The starting design was a nanobody directed against a GNAT family N-acetyltransferase from Arsenicicoccus, or possibly one domain of that enzyme. All structures and outcomes described here came from computation, and none was checked by experiment.

Target sequence: MTDVQVTNNPEQHRYEARIDGELAGFAEYQLTDDLAEFTHTEVDPAFEGKGVGSALARYGLDDVREQGTRKVKPTCPFIKGWIERHREYEPLVYGG

Starting nanobody: EVQLVESGGGLVQAGGSLRLSCVASGIISSGSIMAWYRQPPGNERDWVATIRRDRTHYADSVKGRFTVSRDNAKNTLYLQMNSLEPEDTATYYCWDGRRNIWGQGTLVTVSS

Here is the predicted structure of the unmutated complex.
């Protein structure tokens, strides 16, 4: 069973995914008062096939929703595509 | 616009060594993921090694024989290949995870 642990790193402006303590990927963002723009997602090829990208998307979008102060602007193609497949997040999207 | 150019490939006998270089035309962040892949003739492109900062990961088939490293001052990624086997014959590609770009490749042929 592969556990992907996701945390927010506000100093680096990204959500970070770890497997067994090793950084497996991250999702970068830029914040304004009312927007969280997801700009770039990277997954280390050594950790492909382990759900890293999905964990980053789910955790990051849930975190923005729980804070309740921002809408999401998904300029990153991975996050944008993920939202298109998980329509429950559409109300969170800026302009959506 | 950043370009990646691989070099150092060639013909080598089994048991030999080669060092590949990947030179970037722009600055490569040490915090970004970079990797080597290889494509054996007639086969799919396979992951070989990853580096981010001082952390490295290797495919099982090359672990202990290949070493990935970088020289940030030269914007260059290296792959040291030792104890080469005929199955290591492939075109080797450099990949920049930040920009999702590939080099054009350098051919390595390992003869028995």
């Amino acid at each position: 069973m592969t556990d992907v642990q996701v945390t927010n790193n506000p100093e680096q402006h990204r959500y970070e995914a770890r497997i067994d303590g090793e950084l497996a990927g991250f999702a970068e963002y830029q914040l304004t008062d009312d927007l969280a723009e997801f700009t770039h997602t990277e997954v280390d090829p050594a950790f492909e096939g382990k759900g890293v990208g999905s964990a980053l998307a789910r955790y990051g979008l849930d975190d923005v929703r729980e804070q309740g102060t921002r809408k999401v602007k998904p300029t990153c193609p991975f996050i944008k595509g993920w939202i298109e497949r998980h329509r429950e997040y559409e109300p969170l999207v800026y302009g959506g | 616009e950043v370009q990646l150019v691989e070099s150092g490939g060639g013909l080598v006998q089994a048991g030999g060594s080669l060092r590949l270089s990947c030179v970037a035309s722009g600055i490569i962040s040490s915090g970004s993921i970079m990797a080597w892949y290889r494509q054996p003739p007639g086969n799919e492109r396979d992951w070989v090694a990853t580096i981010r900062r001082d952390r490295t990961h290797y495919a099982d088939s090359v672990k202990g024989r290949f070493t990935v490293s970088r020289d940030n001052a030269k914007n260059t990624l290296y792959l040291q290949m030792n104890s080469l086997e005929p199955e290591d014959t492939a075109t080797y590609y450099c990949w920049d995870g930040r920009r999702n770009i590939w080099g054009q490749g350098t051919l390595v042929t390992v003869s028995s």

Residues are numbered sequentially along each chain, without an antibody numbering scheme.

The nanobody sat over an acidic strand of the target and the loop that follows it. Binder I33, in CDR1, made a backbone hydrogen bond to target E42 and lay against target D44, to which binder T50 was hydrogen bonded. Binder Y37 and W47, from the framework, joined W95 of CDR3 around target P45, with W47 also reaching target A46.

In CDR2, binder H57 rested on target E22, A46 and F47, binder R55 formed a salt bridge with target E22, and binder R52 lay near the like-charged target R14. In CDR3, binder R98 paired with target E28 and leaned on target H40. Each mutant was made in the binder and compared with the parent sequence, meaning the best design up to that point.

## Mutant 1: I33M

I33M put a longer, unbranched side chain in place of the isoleucine that contacted target E42 and D44. In this variant, the predicted hold on the target was weaker. No reliable binding pose emerged, leaving no new contacts to explain the result, and the parent was kept.

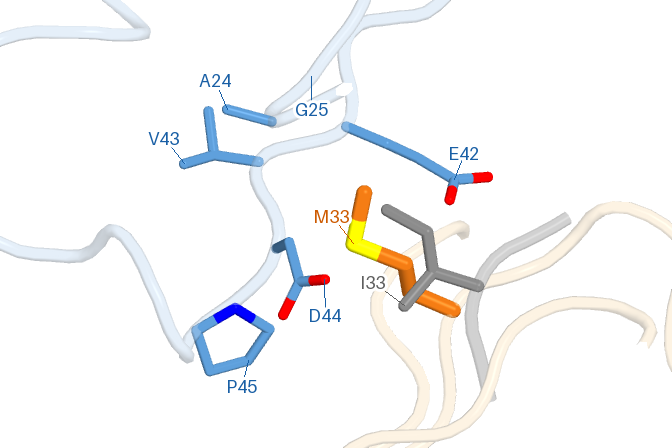
I33M near target E42, V43 and D44, with the old side chain in gray, the new one in orange and target residues in blue. The close-ups each come from a single predicted structure, whose polar contacts are dashed; a bond that most other predictions lack is treated as absent in the text.

## Mutant 2: I33T

I33T made the same residue, beside target E42 and D44, smaller and more polar. Relative to the parent sequence, predicted binding deteriorated, and the complex could not be modelled with confidence. Threonine retains isoleucine's branching but may have offered too little nonpolar surface against the target.

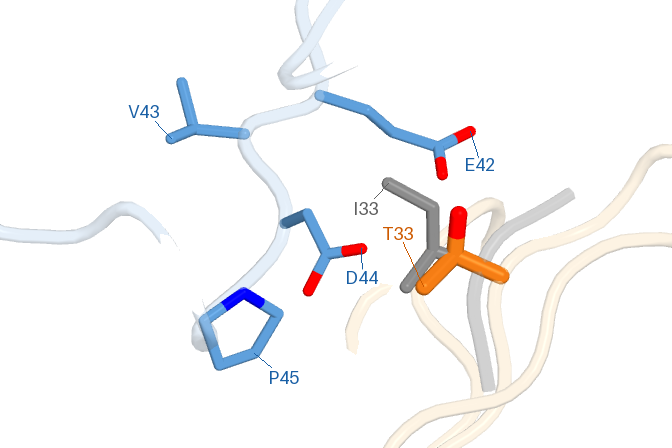
I33T, superposed on the parent's pose, beside target E42, V43 and D44.

## Mutant 3: H57D

The binder was next changed by H57D, at the ring resting on target E22, A46 and F47. What followed was an impairment of predicted binding, with no dependable pose. Aspartate removed the ring and would have brought negative charge close to target E22 and D44, either of which could have been costly.

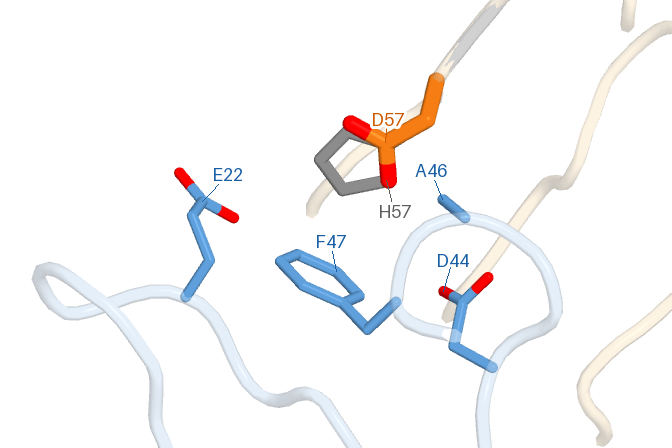
H57D, superposed on the parent's pose, among target E22, D44, A46 and F47.

## Mutant 4: T50L

T50L replaced the CDR2 threonine that lay against target D44 and hydrogen bonded to it. The substitution seemed to hurt predicted binding, and the mutant's placement was uncertain. Leucine has no hydroxyl, so the target carboxylate probably lost a polar partner and faced a larger hydrocarbon instead.

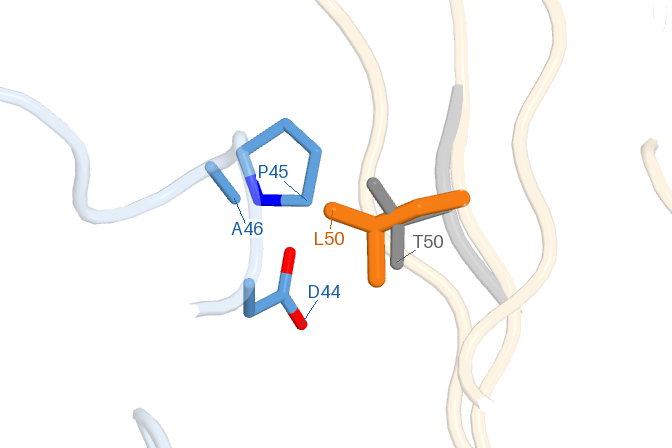
T50L, superposed on the parent's pose, beside target D44, P45 and A46.

## Mutant 5: H57P

Here H57P was examined, again at the histidine touching target E22, A46 and F47. Predicted binding was diminished, and no convincing complex resulted. Proline lacks the reach and polar nitrogens of the histidine side chain, and it may also have distorted the binder's backbone.

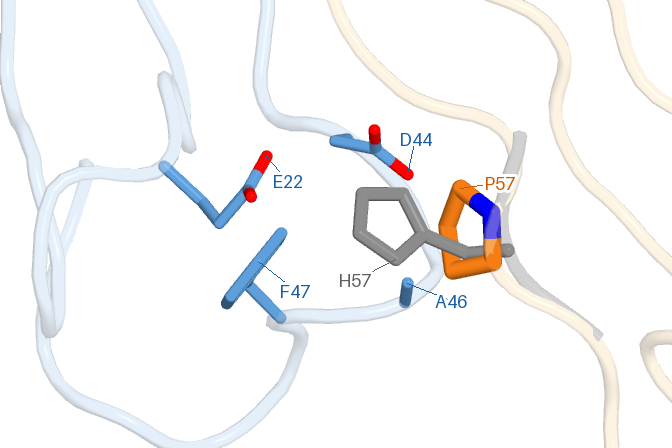
H57P, superposed on the parent's pose, near target E22, A46 and F47.

## Mutant 6: H57R

H57R introduced a long, positive side chain at that same contact with target E22, A46 and F47. Versus the parent sequence, it was predicted to bind worse, with no trustworthy pose. A charge complementary to the nearby acids was evidently not enough, which suggested that the compact shape of histidine mattered.

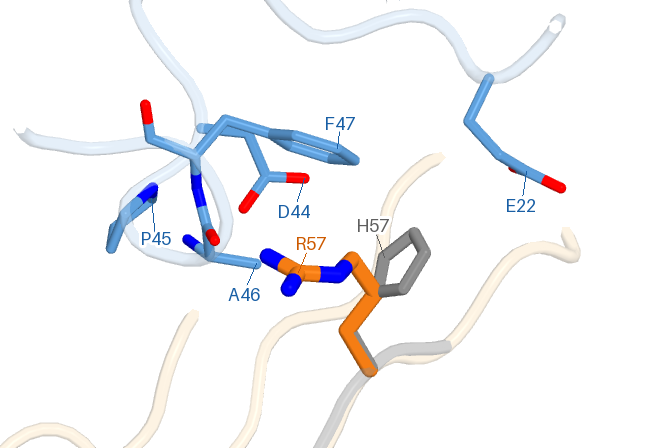
H57R, superposed on the parent's pose, near target E22, D44, A46 and F47.

## Mutant 7: G31L and I33P

This mutant combined G31L and I33P in CDR1, where the glycine had only grazed target F26 and the isoleucine had contacted target E42 and D44. Its predicted hold on the target was weaker, and its pose was unresolved. Proline cannot donate a backbone hydrogen bond, and replacing glycine restricts a loop. Either could have contributed, but their effects were not separated.

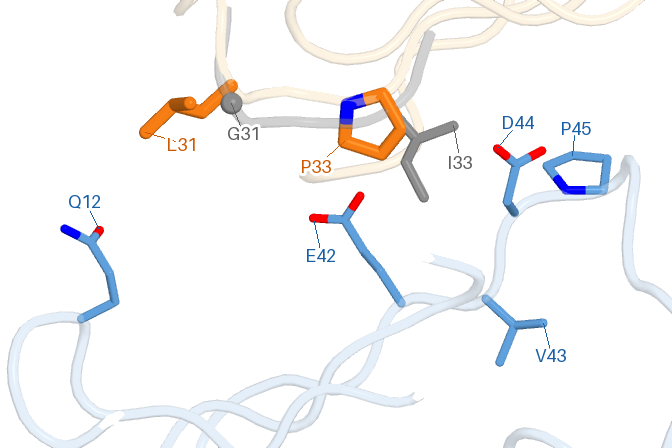
G31L and I33P, superposed on the parent's pose, with target Q12, E42 and D44.

## Mutant 8: T50G

T50G removed the side chain that hydrogen bonded to target D44. Predicted binding deteriorated relative to the parent, and no firm pose was found. Since both a larger and a smaller residue had fared poorly, the likeliest common cause was loss of threonine's hydroxyl and close fit.

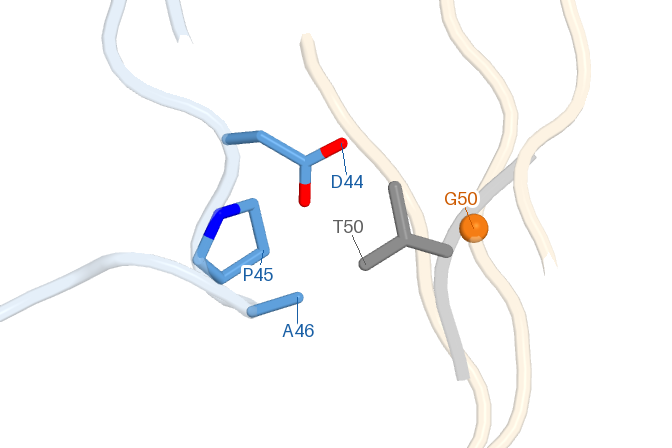
T50G beside target D44, P45 and A46.

## Mutant 9: R55K and N100Q

The binder was changed by R55K and N100Q together. The arginine had formed a salt bridge with target E22, whereas the asparagine, in CDR3, had no consistent target contact. What followed was an enhancement of predicted binding.

Binder K55 made no lasting contact, and binder Q100 only brushed target T41. These contacts did not explain the gain, and neither substitution could be credited alone, although the salt bridge appeared dispensable. Both were carried into the new parent sequence.

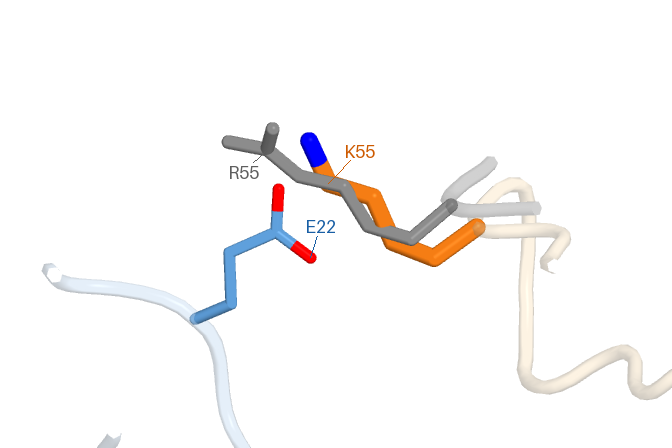
R55K shown with target E22.

## Mutant 10: H57S

H57S shortened the histidine, which in the new parent lay against target A46 and F47. The substitution seemed to hurt predicted binding greatly, and the mutant had no credible pose. Serine can form hydrogen bonds, but it was probably too short to cover the nonpolar patch beneath the ring.

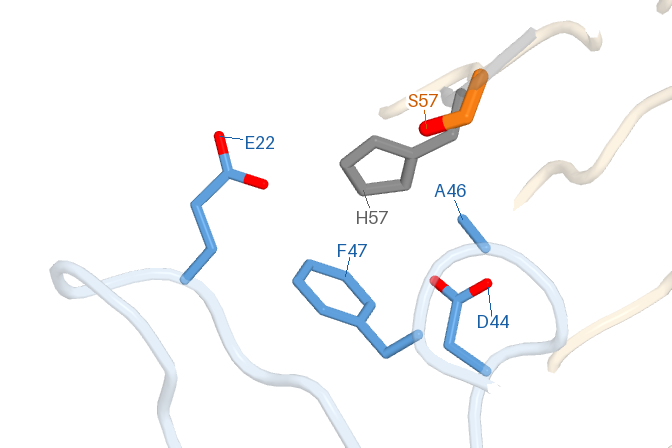
H57S near target E22, D44, A46 and F47.

## Mutant 11: R98L

Here R98L was examined, at the arginine that paired with target E28 and leaned on target H40. Predicted binding was sharply diminished, and the binder could not be placed reliably. Leucine offers nonpolar surface but no charge, so this acidic part of the target probably needed a long, positive partner.

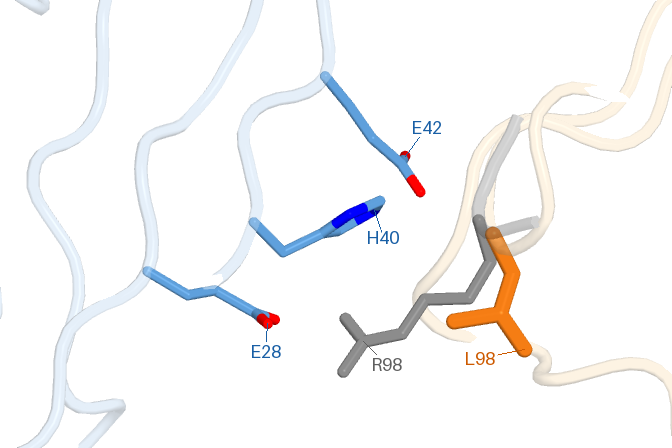
R98L near target E28, H40 and E42.

## Mutant 12: S32V

S32V replaced a CDR1 serine that, in this parent, hydrogen bonded to target E42. Versus the parent, the mutant was predicted to bind worse and lacked a well-defined pose. Valine may have been a poor neighbor for the carboxylate, or its branching may have strained the loop.

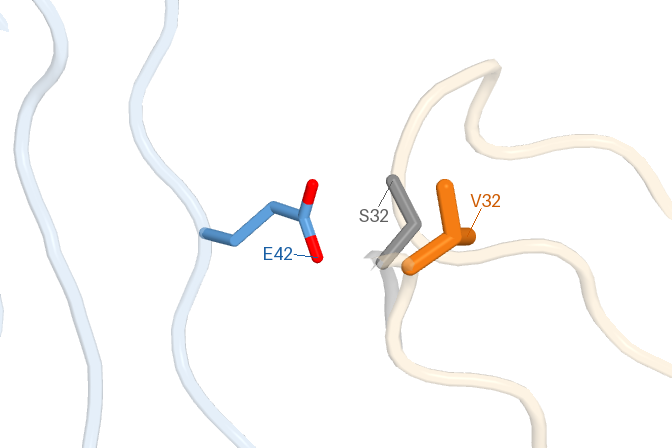
S32V beside target E42.

## Mutant 13: S32N and T50F

S32N and T50F altered the residues hydrogen bonded to target E42 and D44, respectively. In this variant, the predicted hold on the target was much weaker, with no reliable pose. A bulky ring without a hydroxyl fitted the earlier pattern at binder position 50, but the asparagine's share of the loss was unknown.

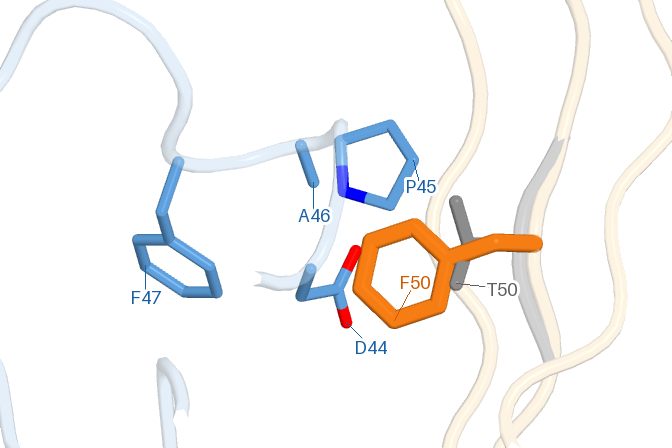
T50F, superposed on the parent's pose, near target D44, P45, A46 and F47.

## Mutant 14: R52Y

R52Y replaced the CDR2 arginine that touched target L23 and lay close to the positive target R14. Relative to the parent sequence, predicted binding improved greatly.

Binder Y52 hydrogen bonded to target R14 and packed against target L23 and F26. The substitution probably turned a repulsion into an attraction while covering more hydrophobic surface. Elsewhere, binder I33 gained contact with target F26, and binder R98 added packing and a salt bridge with target E42. Binder S32 lost its hydrogen bond to E42, so that bond was not essential in this setting. The mutant became the parent.

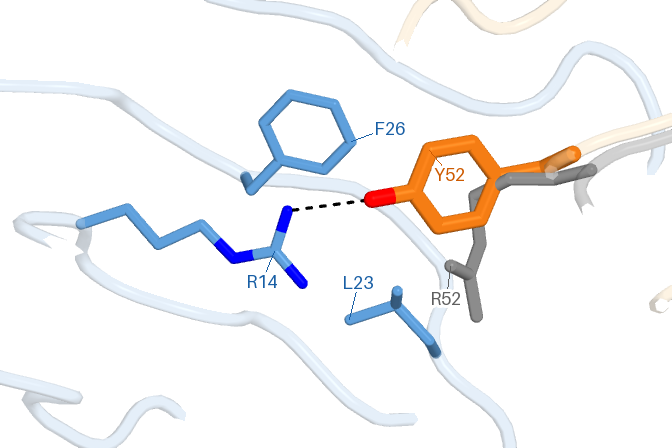
R52Y with target R14, L23 and F26.

## Mutant 15: G97S

The binder was changed by G97S, at a CDR3 glycine that scarcely reached target E42. What followed was an enhancement of predicted binding. The serine lay against E42 and hydrogen bonded to it, suggesting that there was room for a small donor beside the carboxylate. G97S was carried forward.

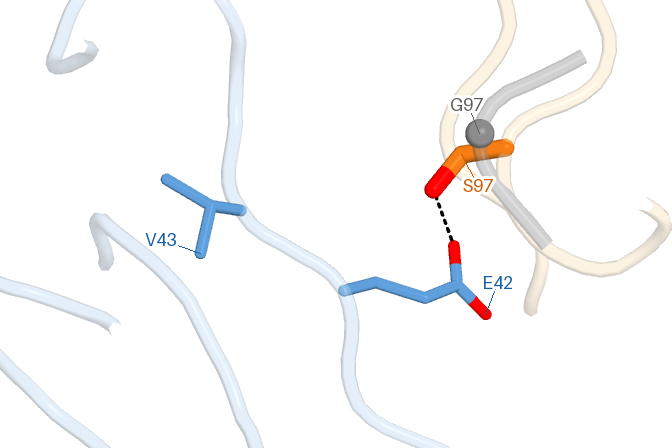
G97S beside target E42 and V43.

## Mutant 16: S32N and Y52M

S32N was paired with Y52M. The serine now only skimmed target E42, while the tyrosine bonded to target R14 and covered target L23 and F26. The pair seemed to hurt predicted binding severely.

Binder N32 still skimmed E42, and binder M52 still touched L23 and F26, but the hydrogen bond to target R14 was gone. That pointed to the value of tyrosine's hydroxyl and ring, although a contribution from S32N could not be excluded.

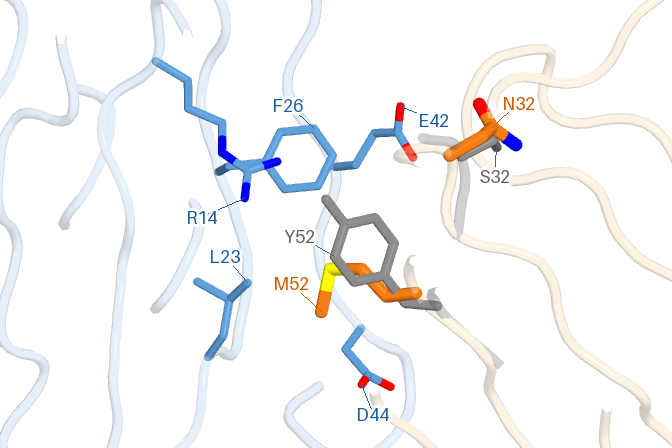
Y52M and S32N with target R14, L23, F26 and E42.

## Mutant 17: S32G and S97E

Here S32G and S97E were examined together. Binder S32 had been in marginal contact with target E42, and binder S97 had hydrogen bonded to it. Predicted binding was greatly diminished, and no convincing pose remained. Glutamate would have set a like charge against target E42, a plausible cause, though the glycine might also have loosened CDR1.

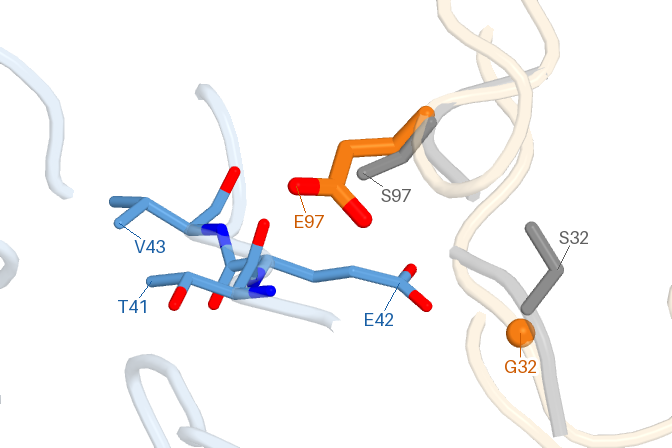
S97E and S32G, superposed on the parent's pose, near target T41, E42 and V43.

## Mutant 18: H57W

H57W enlarged the histidine, which by now hydrogen bonded to target E22 and D44 while resting on target A46 and F47. Versus the parent, the mutant was predicted to bind far worse, and its placement was doubtful. Tryptophan was probably too large and could not reproduce the bonding of both histidine nitrogens. Like the other replacements here, it suggested a site suited to a compact polar ring.

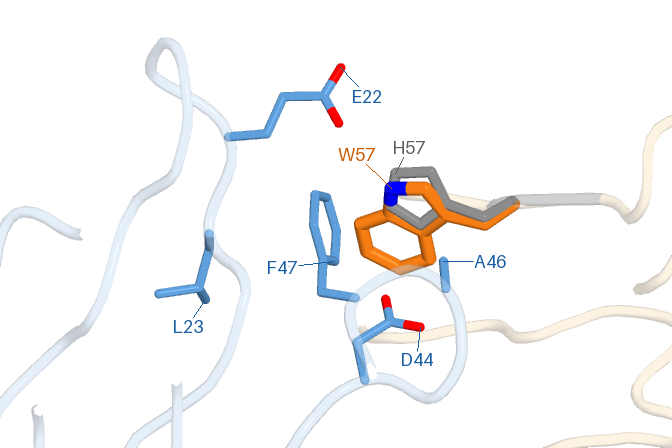
H57W, superposed on the parent's pose, among target E22, D44, A46 and F47.

## Mutant 19: I33M

I33M was made again, now in a parent whose isoleucine touched target F26, E42, V43 and D44 and made a backbone hydrogen bond to E42. In this variant, the predicted hold on the target was stronger, and the substitution was kept.

Binder M33 lay against target V43 and D44, without the F26 and E42 contacts, so the contacts alone did not explain the gain. The same substitution had been unfavorable in the starting design. Its value therefore depended on the surrounding sequence, perhaps because an interface better anchored elsewhere could accommodate a flexible side chain.

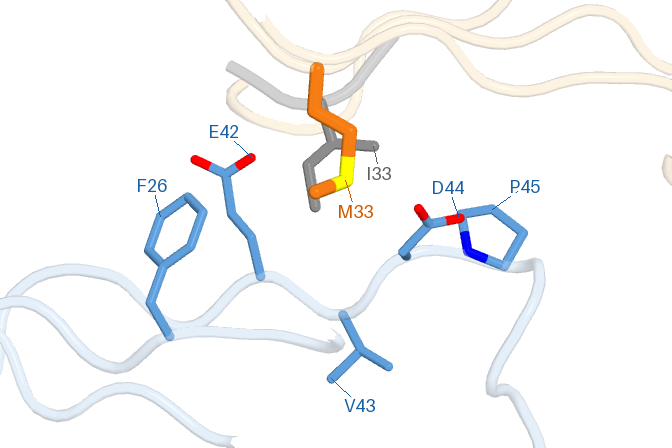
I33M with target F26, E42, V43 and D44.

## The resulting design

Mutant 19 was the best overall, carrying I33M, R52Y, R55K, G97S and N100Q. Its interface was modelled with confidence, and it was predicted to bind far better than the starting nanobody.

Final sequence: EVQLVESGGGLVQAGGSLRLSCVASGIISSGSMMAWYRQPPGNERDWVATIYRDKTHYADSVKGRFTVSRDNAKNTLYLQMNSLEPEDTATYYCWDSRRQIWGQGTLVTVSS

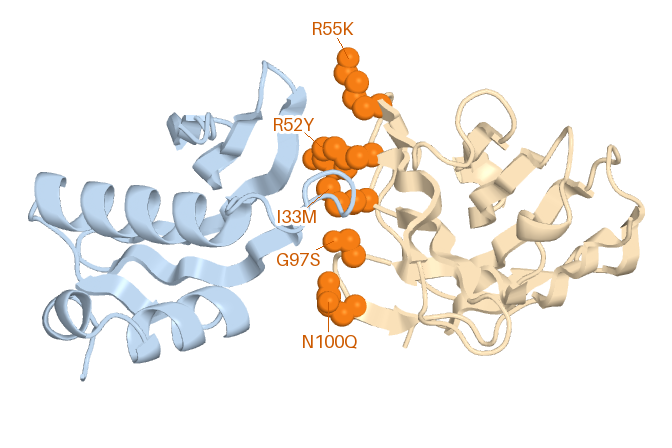
The whole final complex, with the target in pale blue, the binder in pale orange and the side chains that differ from the start as orange spheres.

## What the target wants from a binder

The predictions favored a close fit around the target loop from D44 to F47. Binder T50 supplied a small hydroxyl-bearing side chain for target D44, and binder H57 supplied a compact ring that bonded to target E22 and D44 while covering A46 and F47. No replacement tried at either position was favorable. Binder Y37, W47 and W95 provided aromatic surface for target P45, though they were never varied.

Along the acidic strands, the predictions favored a long, positive residue at binder position 98, pairing with target E28 and E42 and both packing and hydrogen bonding with target H40. They also favored a small donor at binder position 97 for target E42. The clearest gain came from tyrosine at binder position 52, whose ring covered target L23 and F26 while it hydrogen bonded to target R14. Binder R53 bonded to target Q12, but its own proximity to target R14 went untested. Position 33 suited a sizeable nonpolar residue, with methionine preferred only in the later background.

The predictions argued against like charges facing target R14 or the acidic residues, and against purely nonpolar replacements for the binder's polar partners at positions 32, 50 and 98. They favored side chains that matched both the shape and the polarity of their site, judged in the sequence that would actually carry them.